# Side-chain replacements in a nanobody against ferredoxin

The target is a bacterial ferredoxin: MAAKATILPENVSGRFSVNSECIDCDLCRQEAPANFTREKMKGYSYVSKQPANEAEQEQCEAALQTCPVDAIAKG

The starting nanobody, numbered sequentially like the target, is: QVQLQESGGGLVQPGGSLRLSCAASGDFSRMIRVGWYRQAPGHQRELVAVKIIKDRTVYTESVKGRFTISRDNARKMVYLQMNSLKPEDTAVYYCNARRRRYDYDYDDEYHYWGQGTQVTVSS

Structure prediction before any mutation:
């Protein structure tokens, strides 16, 4: 069986999340720096703050759309 | 939607170079991300390089500094220049284009893939 991607534990609850397929490429942190943070011990990104306004929402959406491994989801 | 066709693969000695081309037909201008992925026998397909809107690029660590992705919208082409090739680069290379994903999309409906081109690096 193929291993399934799992939601990373540091994500705060809310619309956006990062899963275990993240490759630490930094695009999401560049696109939505207020919302994505790097877990430095394990080397991946997670959602540290859900978007608080329309601008942050658009930035998180752009991060989702451009992730090279499609590790960002929204619910 | 788009159709993608790769070319430029082949057999090359270590240290050599190849340039992969990906010709698109269809609505290429709507693609927000283009890229190259590769798969060696017995391995999962892995990212090689992507180019996204605003000229941002991402390379997997093992190819950084050796490979260059480029996109020509007028000719509907994506390229991968591969320099200093190593046996570890041996794989089938796939071109990928991705449009914006919408709520009604299932699975990979927003991804478009080519058929692949073989790159073999051997002495």
């Amino acid at each position: 069986m193929a291993a399934k991607a799992t939601i990373l534990p540091e994500n705060v609850s809310g619309r956006f999340s990062v899963n275990s397929e993240c490759i630490d490429c930094d695009l999401c942190r560049q696109e939505a720096p207020a919302n994505f943070t790097r877990e430095k011990m394990k080397g991946y990104s997670y959602v540290s703050k859900q978007p608080a306004n329309e601008a942050e929402q658009e930035q998180c959406e752009a991060a989702l759309q451009t992730c090279p491994v499609d590790a960002i989801a929204k619910g | 939607q788009v159709q993608l066709q790769e070319s430029g693969g082949g057999l090359v000695q270590p240290g050599g170079s190849l340039r992969l081309s990906c010709a698109a037909s269809g609505d290429f201008s709507r693609m927000i991300r283009v890229g190259w992925y590769r798969q060696a026998p017995g391995h999962q397909r892995e990212l090689v390089a992507v180019k996204i809107i605003k000229d941002r690029t991402v390379y997997t660590e093992s190819v950084k500094g050796r490979f260059t992705i480029s996109r020509d919208n007028a000719r509907k082409m994506v390229y991968l220049q591969m320099n200093s090739l190593k046996p570890e680069d041996t794989a089938v290379y796939y071109c990928n284009a991705r449009r914006r994903r919408y709520d009604y999309d299932y699975d990979d409906e927003y991804h478009y893939w080519g058929q692949g081109t073989q790159v073999t690096v051997s002495s």

All structures and binding effects described here are computed predictions, not measurements.

1. The first candidate changes the starting nanobody, the initial baseline, by Val50 to Phe in CDR2 and Arg101 to Tyr in CDR3. Val50 rests against target Pro68, and the Arg101 backbone hydrogen-bonds to target Gln65. Predicted affinity decreases relative to the baseline. No reliable binding geometry emerges, so crowding of Pro68 by the larger ring is only a possibility.

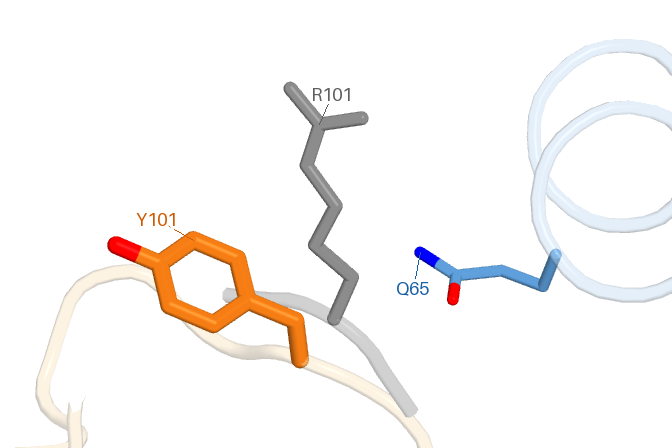
Arg101 to Tyr near target Gln65, overlaid on the baseline pose, with the old side chain gray, the new one orange and target residues blue. The close-ups each come from a single predicted structure, whose polar contacts are dashed; the description keeps to bonds found in a majority of the models.

2. Ile32 to Asn in CDR1 is paired with Arg101 to Leu. Both original residues meet target Gln65, Ile32 by packing and Arg101 through its backbone. The binder is predicted to underperform the baseline. Its placement is uncertain, but the loss of nonpolar surface at 32 or of positive charge facing an acidic target could be responsible.

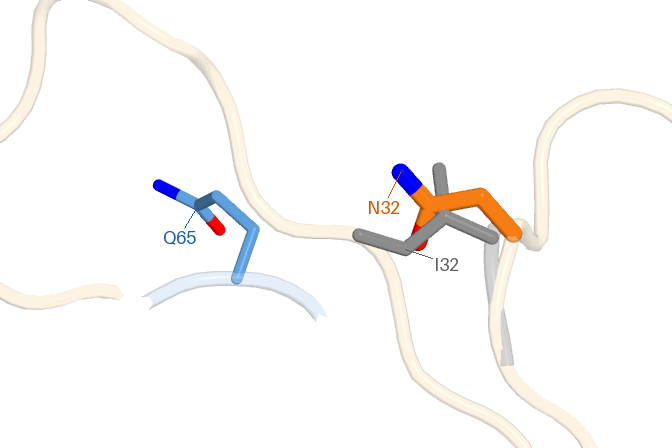
Ile32 to Asn near target Gln65, overlaid on the baseline pose.

3. The replacements are Arg33 to Ala in CDR1 and Tyr110 to Asn in CDR3. Arg33 hydrogen-bonds to the target's Cys67 backbone, lies against Pro68 and forms a salt bridge with Asp70, which Tyr110 only grazes. Affinity is estimated to be lower than the baseline's. No dependable pose results, though a methyl group clearly cannot supply arginine's polar bonds.

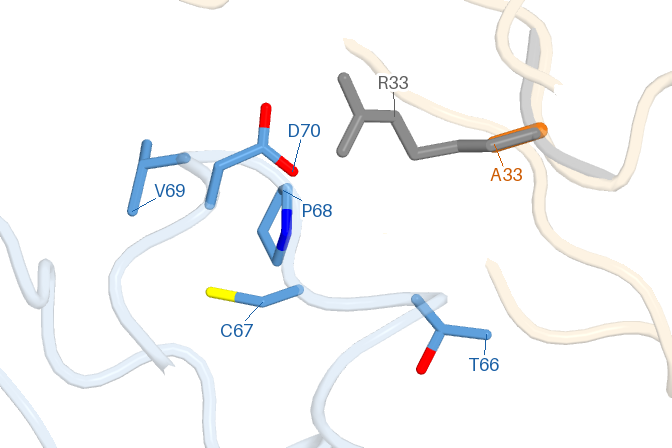
Arg33 to Ala, overlaid on the baseline pose, with target residues Thr66 through Asp70.

4. Ile32 to Phe accompanies Ile52 to Ala in CDR2. Ile32 touches target Gln65, while Ile52 contacts Leu27 and Thr66. The modelled interaction is stronger than the baseline's, and this candidate becomes the baseline. Phe32 spans Gln65 and Thr66, and Ala52 keeps only Leu27. Binder Arg33 trades its Pro68 and Asp70 contacts for packing and a backbone hydrogen bond at Thr66. Framework Leu47 reaches target Val69, while binder Arg56 loses its salt bridge to Glu31. Redistributing bulk may improve the fit around Thr66, though neither replacement can be credited alone.

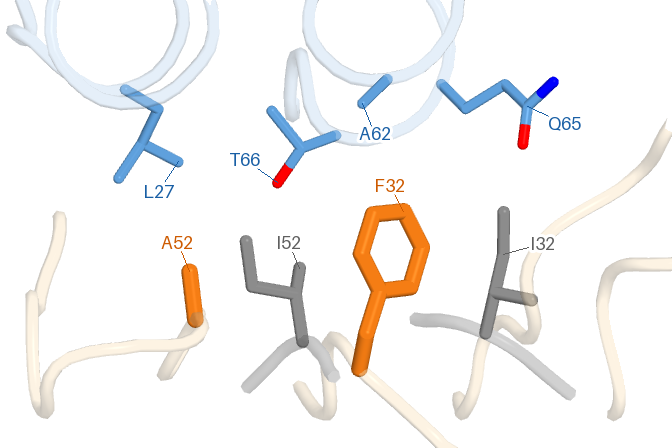
Ile52 to Ala and Ile32 to Phe, with target Leu27, Ala62, Gln65 and Thr66.

5. This candidate combines Val58 to Thr in CDR2 with Arg100 to Glu in CDR3. Val58 sits against target Cys25 and Leu27; Arg100 touches Ala62 and hydrogen-bonds to the Glu58 backbone. Predicted affinity falls sharply from the baseline. The binder cannot be placed with confidence, plausibly because a hydroxyl enters a nonpolar contact while a carboxylate faces an acidic helix.

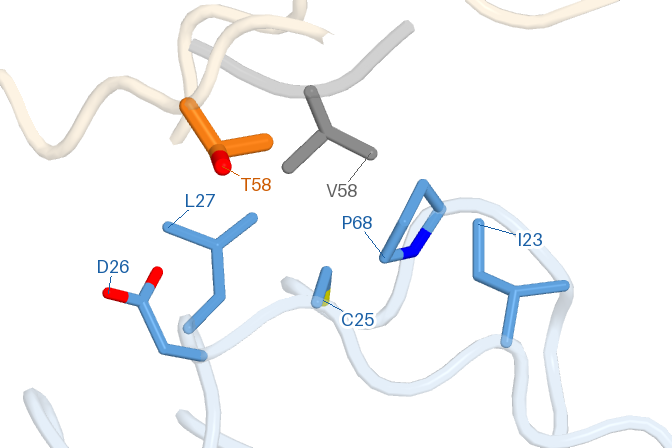
Val58 to Thr, with target Ile23, Cys25, Asp26, Leu27 and Pro68.

6. Arg33 to Tyr is tested with Ala52 to Val. Arg33 contacts target Thr66 and hydrogen-bonds to the backbones of Thr66 and Cys67; Ala52 touches Leu27. The binder is predicted to underperform the baseline by a wide margin. There is no trustworthy pose, but tyrosine is unlikely to reproduce the way a guanidinium group donates hydrogen bonds to neighboring carbonyls.

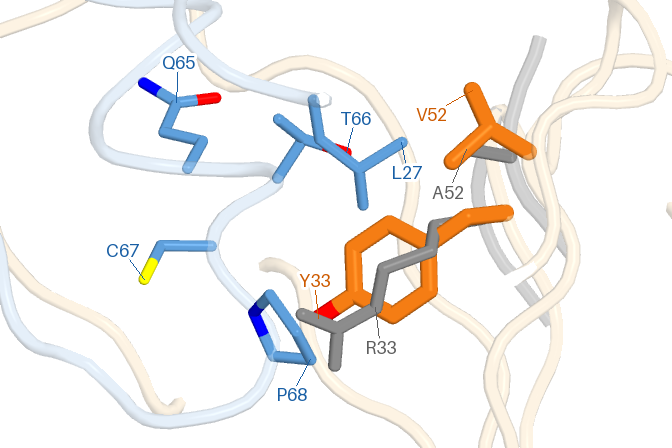
Arg33 to Tyr and Ala52 to Val, overlaid on the baseline pose, with target Leu27 and Gln65 through Pro68.

7. Phe32 to Tyr is combined with Arg100 to Glu. Phe32 covers target Gln65 and Thr66, and Arg100 meets Ala62 and the Glu58 backbone. Estimated affinity is far below the baseline's. The geometry is again unresolved. Charge reversal at 100, shared with candidate 5, is a reasonable suspect, although the added hydroxyl at 32 may also matter.

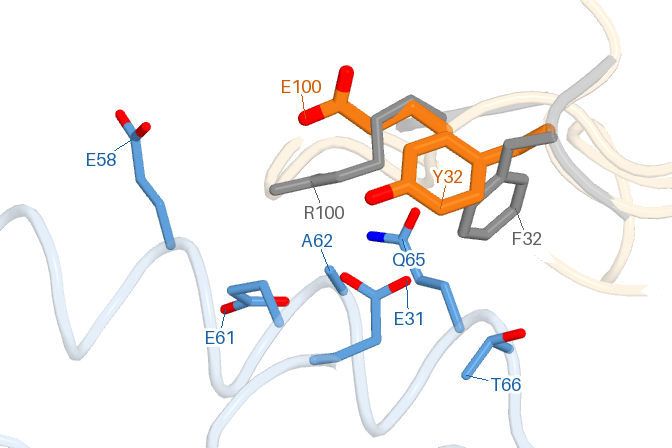
Arg100 to Glu and Phe32 to Tyr, overlaid on the baseline pose, with target Glu31, Glu58, Glu61, Ala62, Gln65 and Thr66.

8. The replacements are Ile53 to Val in CDR2 and His111 to Asp in CDR3. Ile53 leans on target Glu31, while His111 has no persistent target contact in this baseline. The computed interaction is much stronger, and the candidate becomes the new baseline. Val53 only brushes Glu31, and Asp111 makes no lasting contact. Binder Arg98 gains a salt bridge to target Asp70 and gives up packing against Gln65, which binder Tyr110 now touches. The replaced residues' own contacts do not explain the gain, which may reflect a repositioned CDR3.

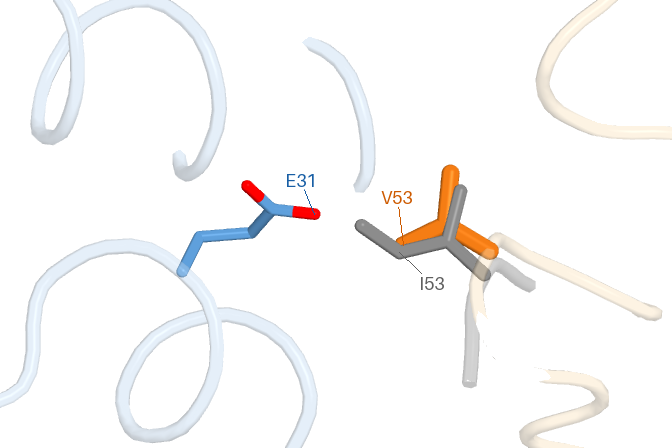
Ile53 to Val, with target Glu31.

9. Val58 to Leu is paired with Tyr110 to His. Val58 contacts target Cys25 and Leu27, and Tyr110 lies against Gln65. Predicted affinity drops steeply relative to the baseline. Leu58 keeps Cys25 but exchanges Leu27 for Pro68, and His110 has no stable contact. Together with candidate 5, this suggests that both valine's shape and its nonpolar character matter, although the lost Gln65 contact could contribute.

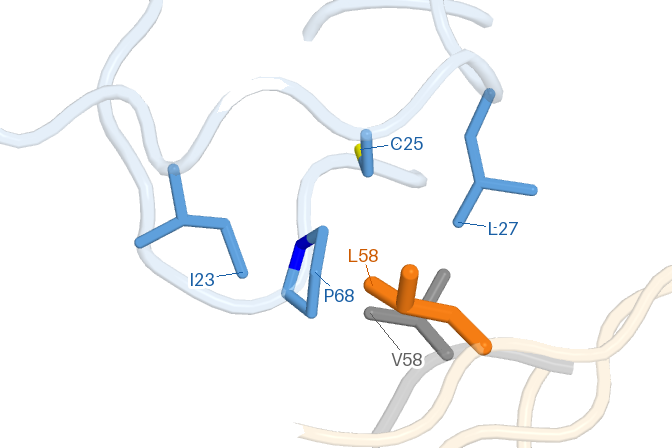
Val58 to Leu, with target Ile23, Cys25, Leu27 and Pro68.

10. This candidate carries Arg33 to Tyr and Arg100 to Tyr. Arg33 bonds to the target backbone at Thr66 and Cys67, while Arg100 rests on Ala62. The binder is expected to underperform the baseline. Tyr33 touches Thr66 without those hydrogen bonds. Tyr100 keeps Ala62 and hydrogen-bonds to Glu31, against which both it and Val53 pack. Elsewhere, binder Arg56 loses its hydrogen bond to Gln30, Arg98 its bridge to Asp70, and Tyr110 its Gln65 contact. The gains at Glu31 apparently cannot offset these losses.

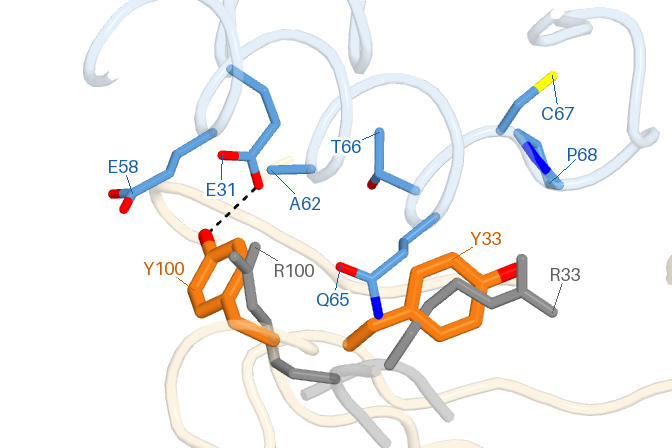
Arg33 to Tyr and Arg100 to Tyr, with target Glu31, Glu58, Ala62 and Gln65 through Pro68.

11. Phe32 to Asn accompanies Arg98 to His in CDR3. Phe32 lies over target Gln65 and Thr66; Arg98 hydrogen-bonds to the Gln65 backbone and pairs with Asp70. Affinity is estimated to be much lower than the baseline's. No convincing pose is found. Asparagine offers little packing surface, and the shorter, mostly neutral histidine probably cannot sustain the salt bridge.

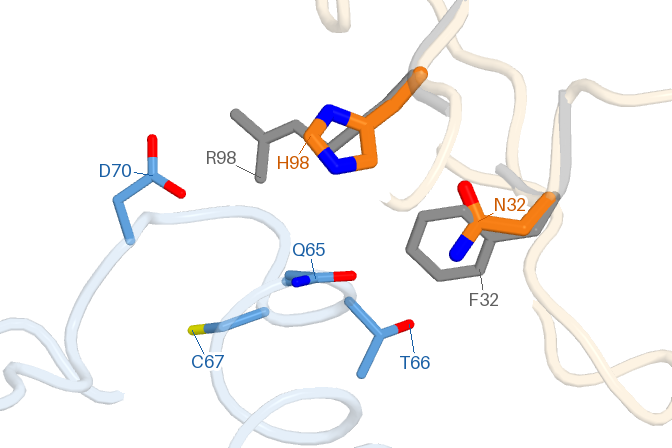
Arg98 to His and Phe32 to Asn, overlaid on the baseline pose, with target Gln65, Thr66, Cys67 and Asp70.

12. Arg56 to Thr in CDR2 is tested with Tyr110 to Glu. Arg56 forms a salt bridge with target Asp26, touches Leu27 and Gln30, and hydrogen-bonds to Gln30; Tyr110 contacts Gln65. The modelled interaction is weaker than the baseline's. Thr56 preserves everything but the salt bridge, while Glu110 loses steady contact. Both replacements make the binder more negative, which probably suits this acidic surface poorly.

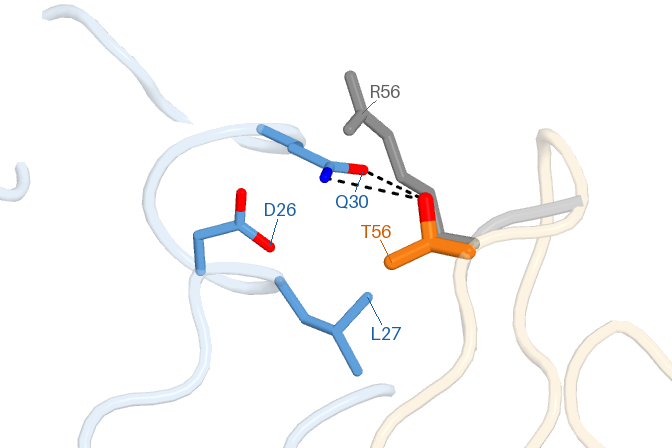
Arg56 to Thr, with target Asp26, Leu27 and Gln30.

13. The replacements are Arg98 to Lys and Arg100 to Pro. Arg98 links the target's Gln65 backbone and Asp70, and Arg100 touches Ala62. Predicted affinity decreases greatly from the baseline. The binding geometry is left uncertain. Lysine retains the charge but has less capacity to bridge partners, and proline may distort CDR3 as well as removing a charge.

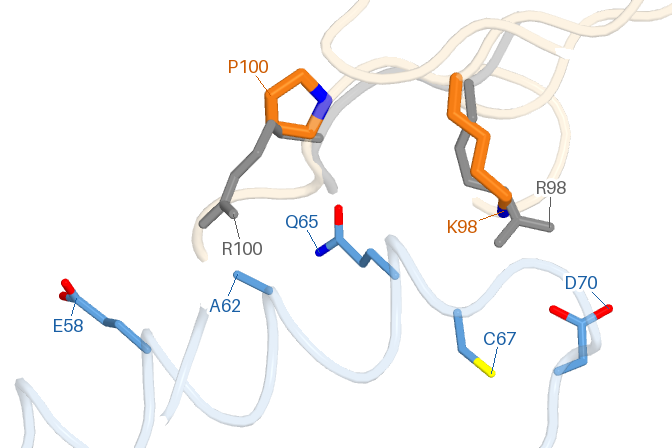
Arg98 to Lys and Arg100 to Pro, with target Glu58, Ala62, Gln65, Cys67 and Asp70.

14. Arg33 to Asn is combined with Arg100 to Gln. Arg33 engages the target backbone at Thr66 and Cys67, while Arg100 meets Ala62. The binder is predicted to fall far short of the baseline. Asn33 packs against Thr66 and bonds to its backbone and side chain, but misses Cys67, whose backbone binder Arg98 now engages. Gln100 merely skims Gln65. Since hydrogen bonding remains plentiful, the loss of charge and reach is a plausible cause.

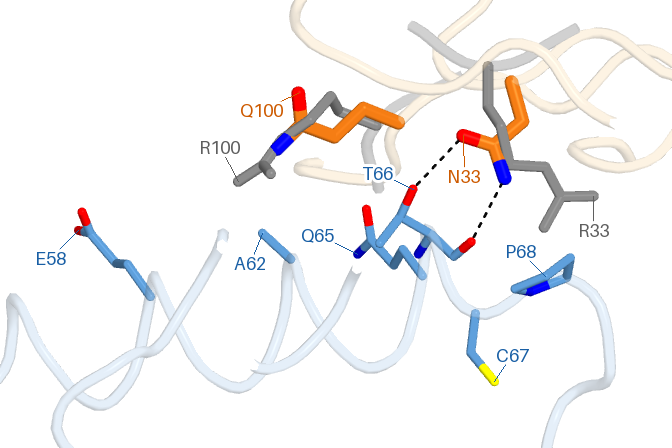
Arg33 to Asn and Arg100 to Gln, with target Glu58, Ala62 and Gln65 through Pro68.

15. This candidate pairs Ala52 to Val with Arg101 to Lys. Ala52 touches target Leu27, and the Arg101 backbone bonds to Gln65. Estimated affinity is higher than the baseline's, and both replacements are carried forward. Val52 contacts Thr66 instead of Leu27, Lys101 keeps the backbone bond, and binder Arg100 gains hydrogen bonds to Thr66 and the Ala62 backbone. These gains seem to outweigh the approach of binder Asp103 to the like-charged Glu61 and the packing lost by Arg33, Arg56 and Tyr110. Valine's acceptance here points to Tyr33 as the likelier liability in candidate 6.

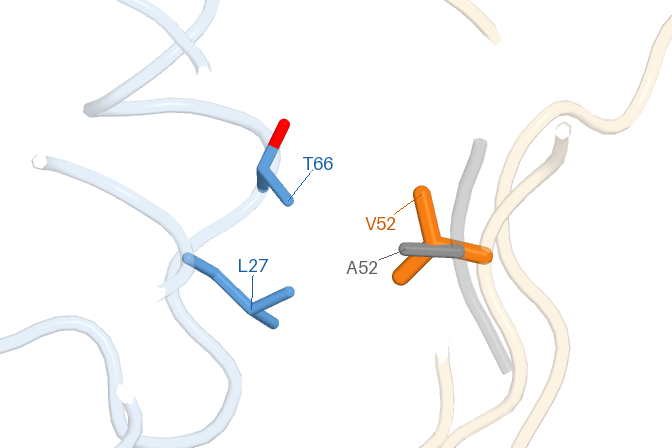
Ala52 to Val, with target Leu27 and Thr66.

16. Arg56 to Thr is tested with Arg98 to Lys. Arg56 now touches target Leu27, hydrogen-bonds to Gln30 and pairs with Glu31; Arg98 joins the Gln65 backbone and Asp70. The computed interaction is weaker than the baseline's. Thr56 retains only Leu27, and Lys98 only the Gln65 bond. Losing the salt bridges to both Glu31 and Asp70 probably accounts for the decline.

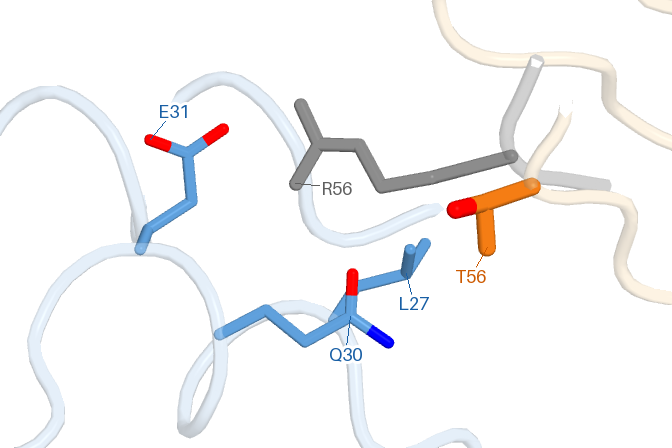
Arg56 to Thr, with target Leu27, Gln30 and Glu31.

17. Arg33 to Tyr accompanies Lys101 to Arg. Arg33 bonds to the target backbone at Thr66 and Cys67, and Lys101 bonds through its own backbone to Gln65. Predicted affinity falls far below the baseline's. Arg101 keeps its bond, whereas Tyr33 only lies against Thr66 and Pro68. Binder Arg98 picks up the Cys67 backbone, Arg56 regains packing with Gln30, and Asp103 leaves Glu61. That these changes do not compensate suggests again that Arg33's charge and hydrogen bonds matter.

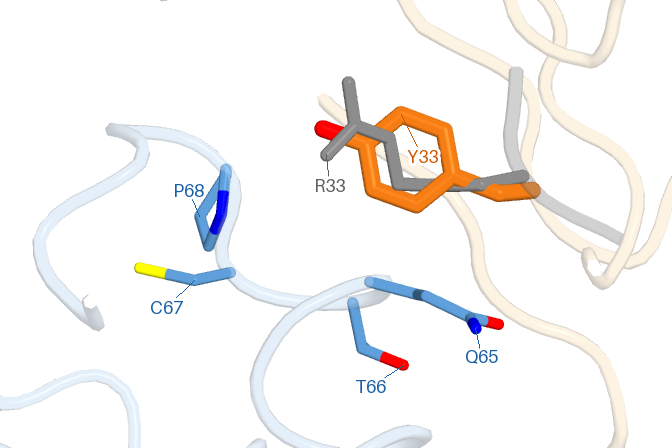
Arg33 to Tyr, with target Gln65, Thr66, Cys67 and Pro68.

18. The replacements are Arg56 to Lys and Arg98 to Lys. Arg56 engages target Leu27, Gln30 and Glu31, while Arg98 holds the Gln65 backbone and Asp70. The binder is predicted to underperform the baseline greatly. Lys56 rests against Leu27 and Gln30 without polar bonds, and Lys98 hardly reaches Gln65 or Asp70. Net charge is unchanged, so arginine's length and broad, planar hydrogen-bonding group appear to be important.

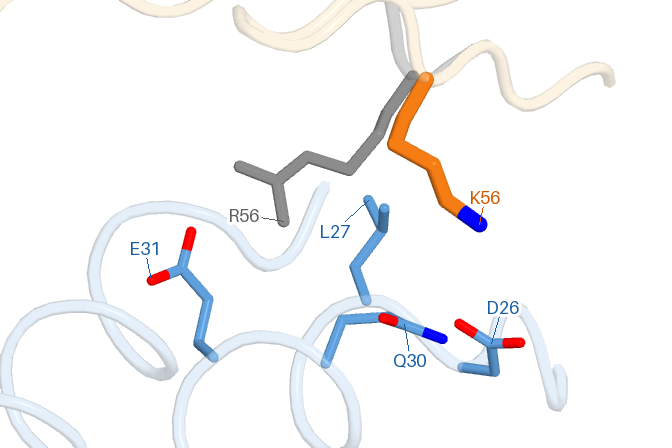
Arg56 to Lys, with target Asp26, Leu27, Gln30 and Glu31.

The best design overall is candidate 15, which carries Ile32 to Phe, Ile52 to Val, Ile53 to Val, Arg101 to Lys and His111 to Asp. It is predicted to bind far better than the starting nanobody, with a confidently modelled interface.

Its sequence is: QVQLQESGGGLVQPGGSLRLSCAASGDFSRMFRVGWYRQAPGHQRELVAVKVVKDRTVYTESVKGRFTISRDNARKMVYLQMNSLKPEDTAVYYCNARRRKYDYDYDDEYDYWGQGTQVTVSS

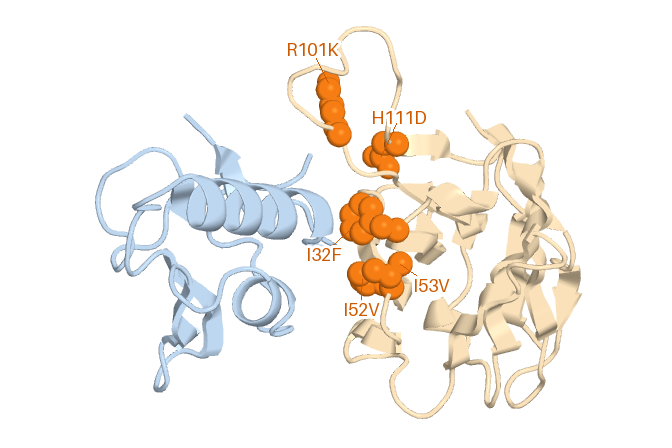
The final complex, with the target pale blue, the binder pale orange and side chains that differ from the start as orange spheres.

Against this ferredoxin, the predictions favor arginines that reach acidic side chains and exposed backbone. Binder Arg33 bonds to the backbone of target Thr66 and Cys67, Arg56 to Gln30 and Glu31, Arg98 to Gln65 and Asp70, and Arg100 to Glu31, Ala62 and Thr66. Position 101 bonds to Gln65 through its backbone and appears to prefer a basic side chain.

They also favor closely fitted nonpolar residues: binder Phe32 over target Gln65 and Thr66, a compact Val52 against Thr66, and Val58 against Cys25 and Leu27. The target's Pro68 is held by binder Val50 and framework Leu47, with framework Tyr37 bonding to its backbone.

The changes to avoid, by these predictions, are removing those arginines (even for lysine at 56 and 98), an acid at 100, asparagine at 32, and added bulk at 50 or 58. Charge matters by location, since the design accepts Asp111 outside the contact surface. Because every candidate combines replacements, each preference at a single position remains an inference.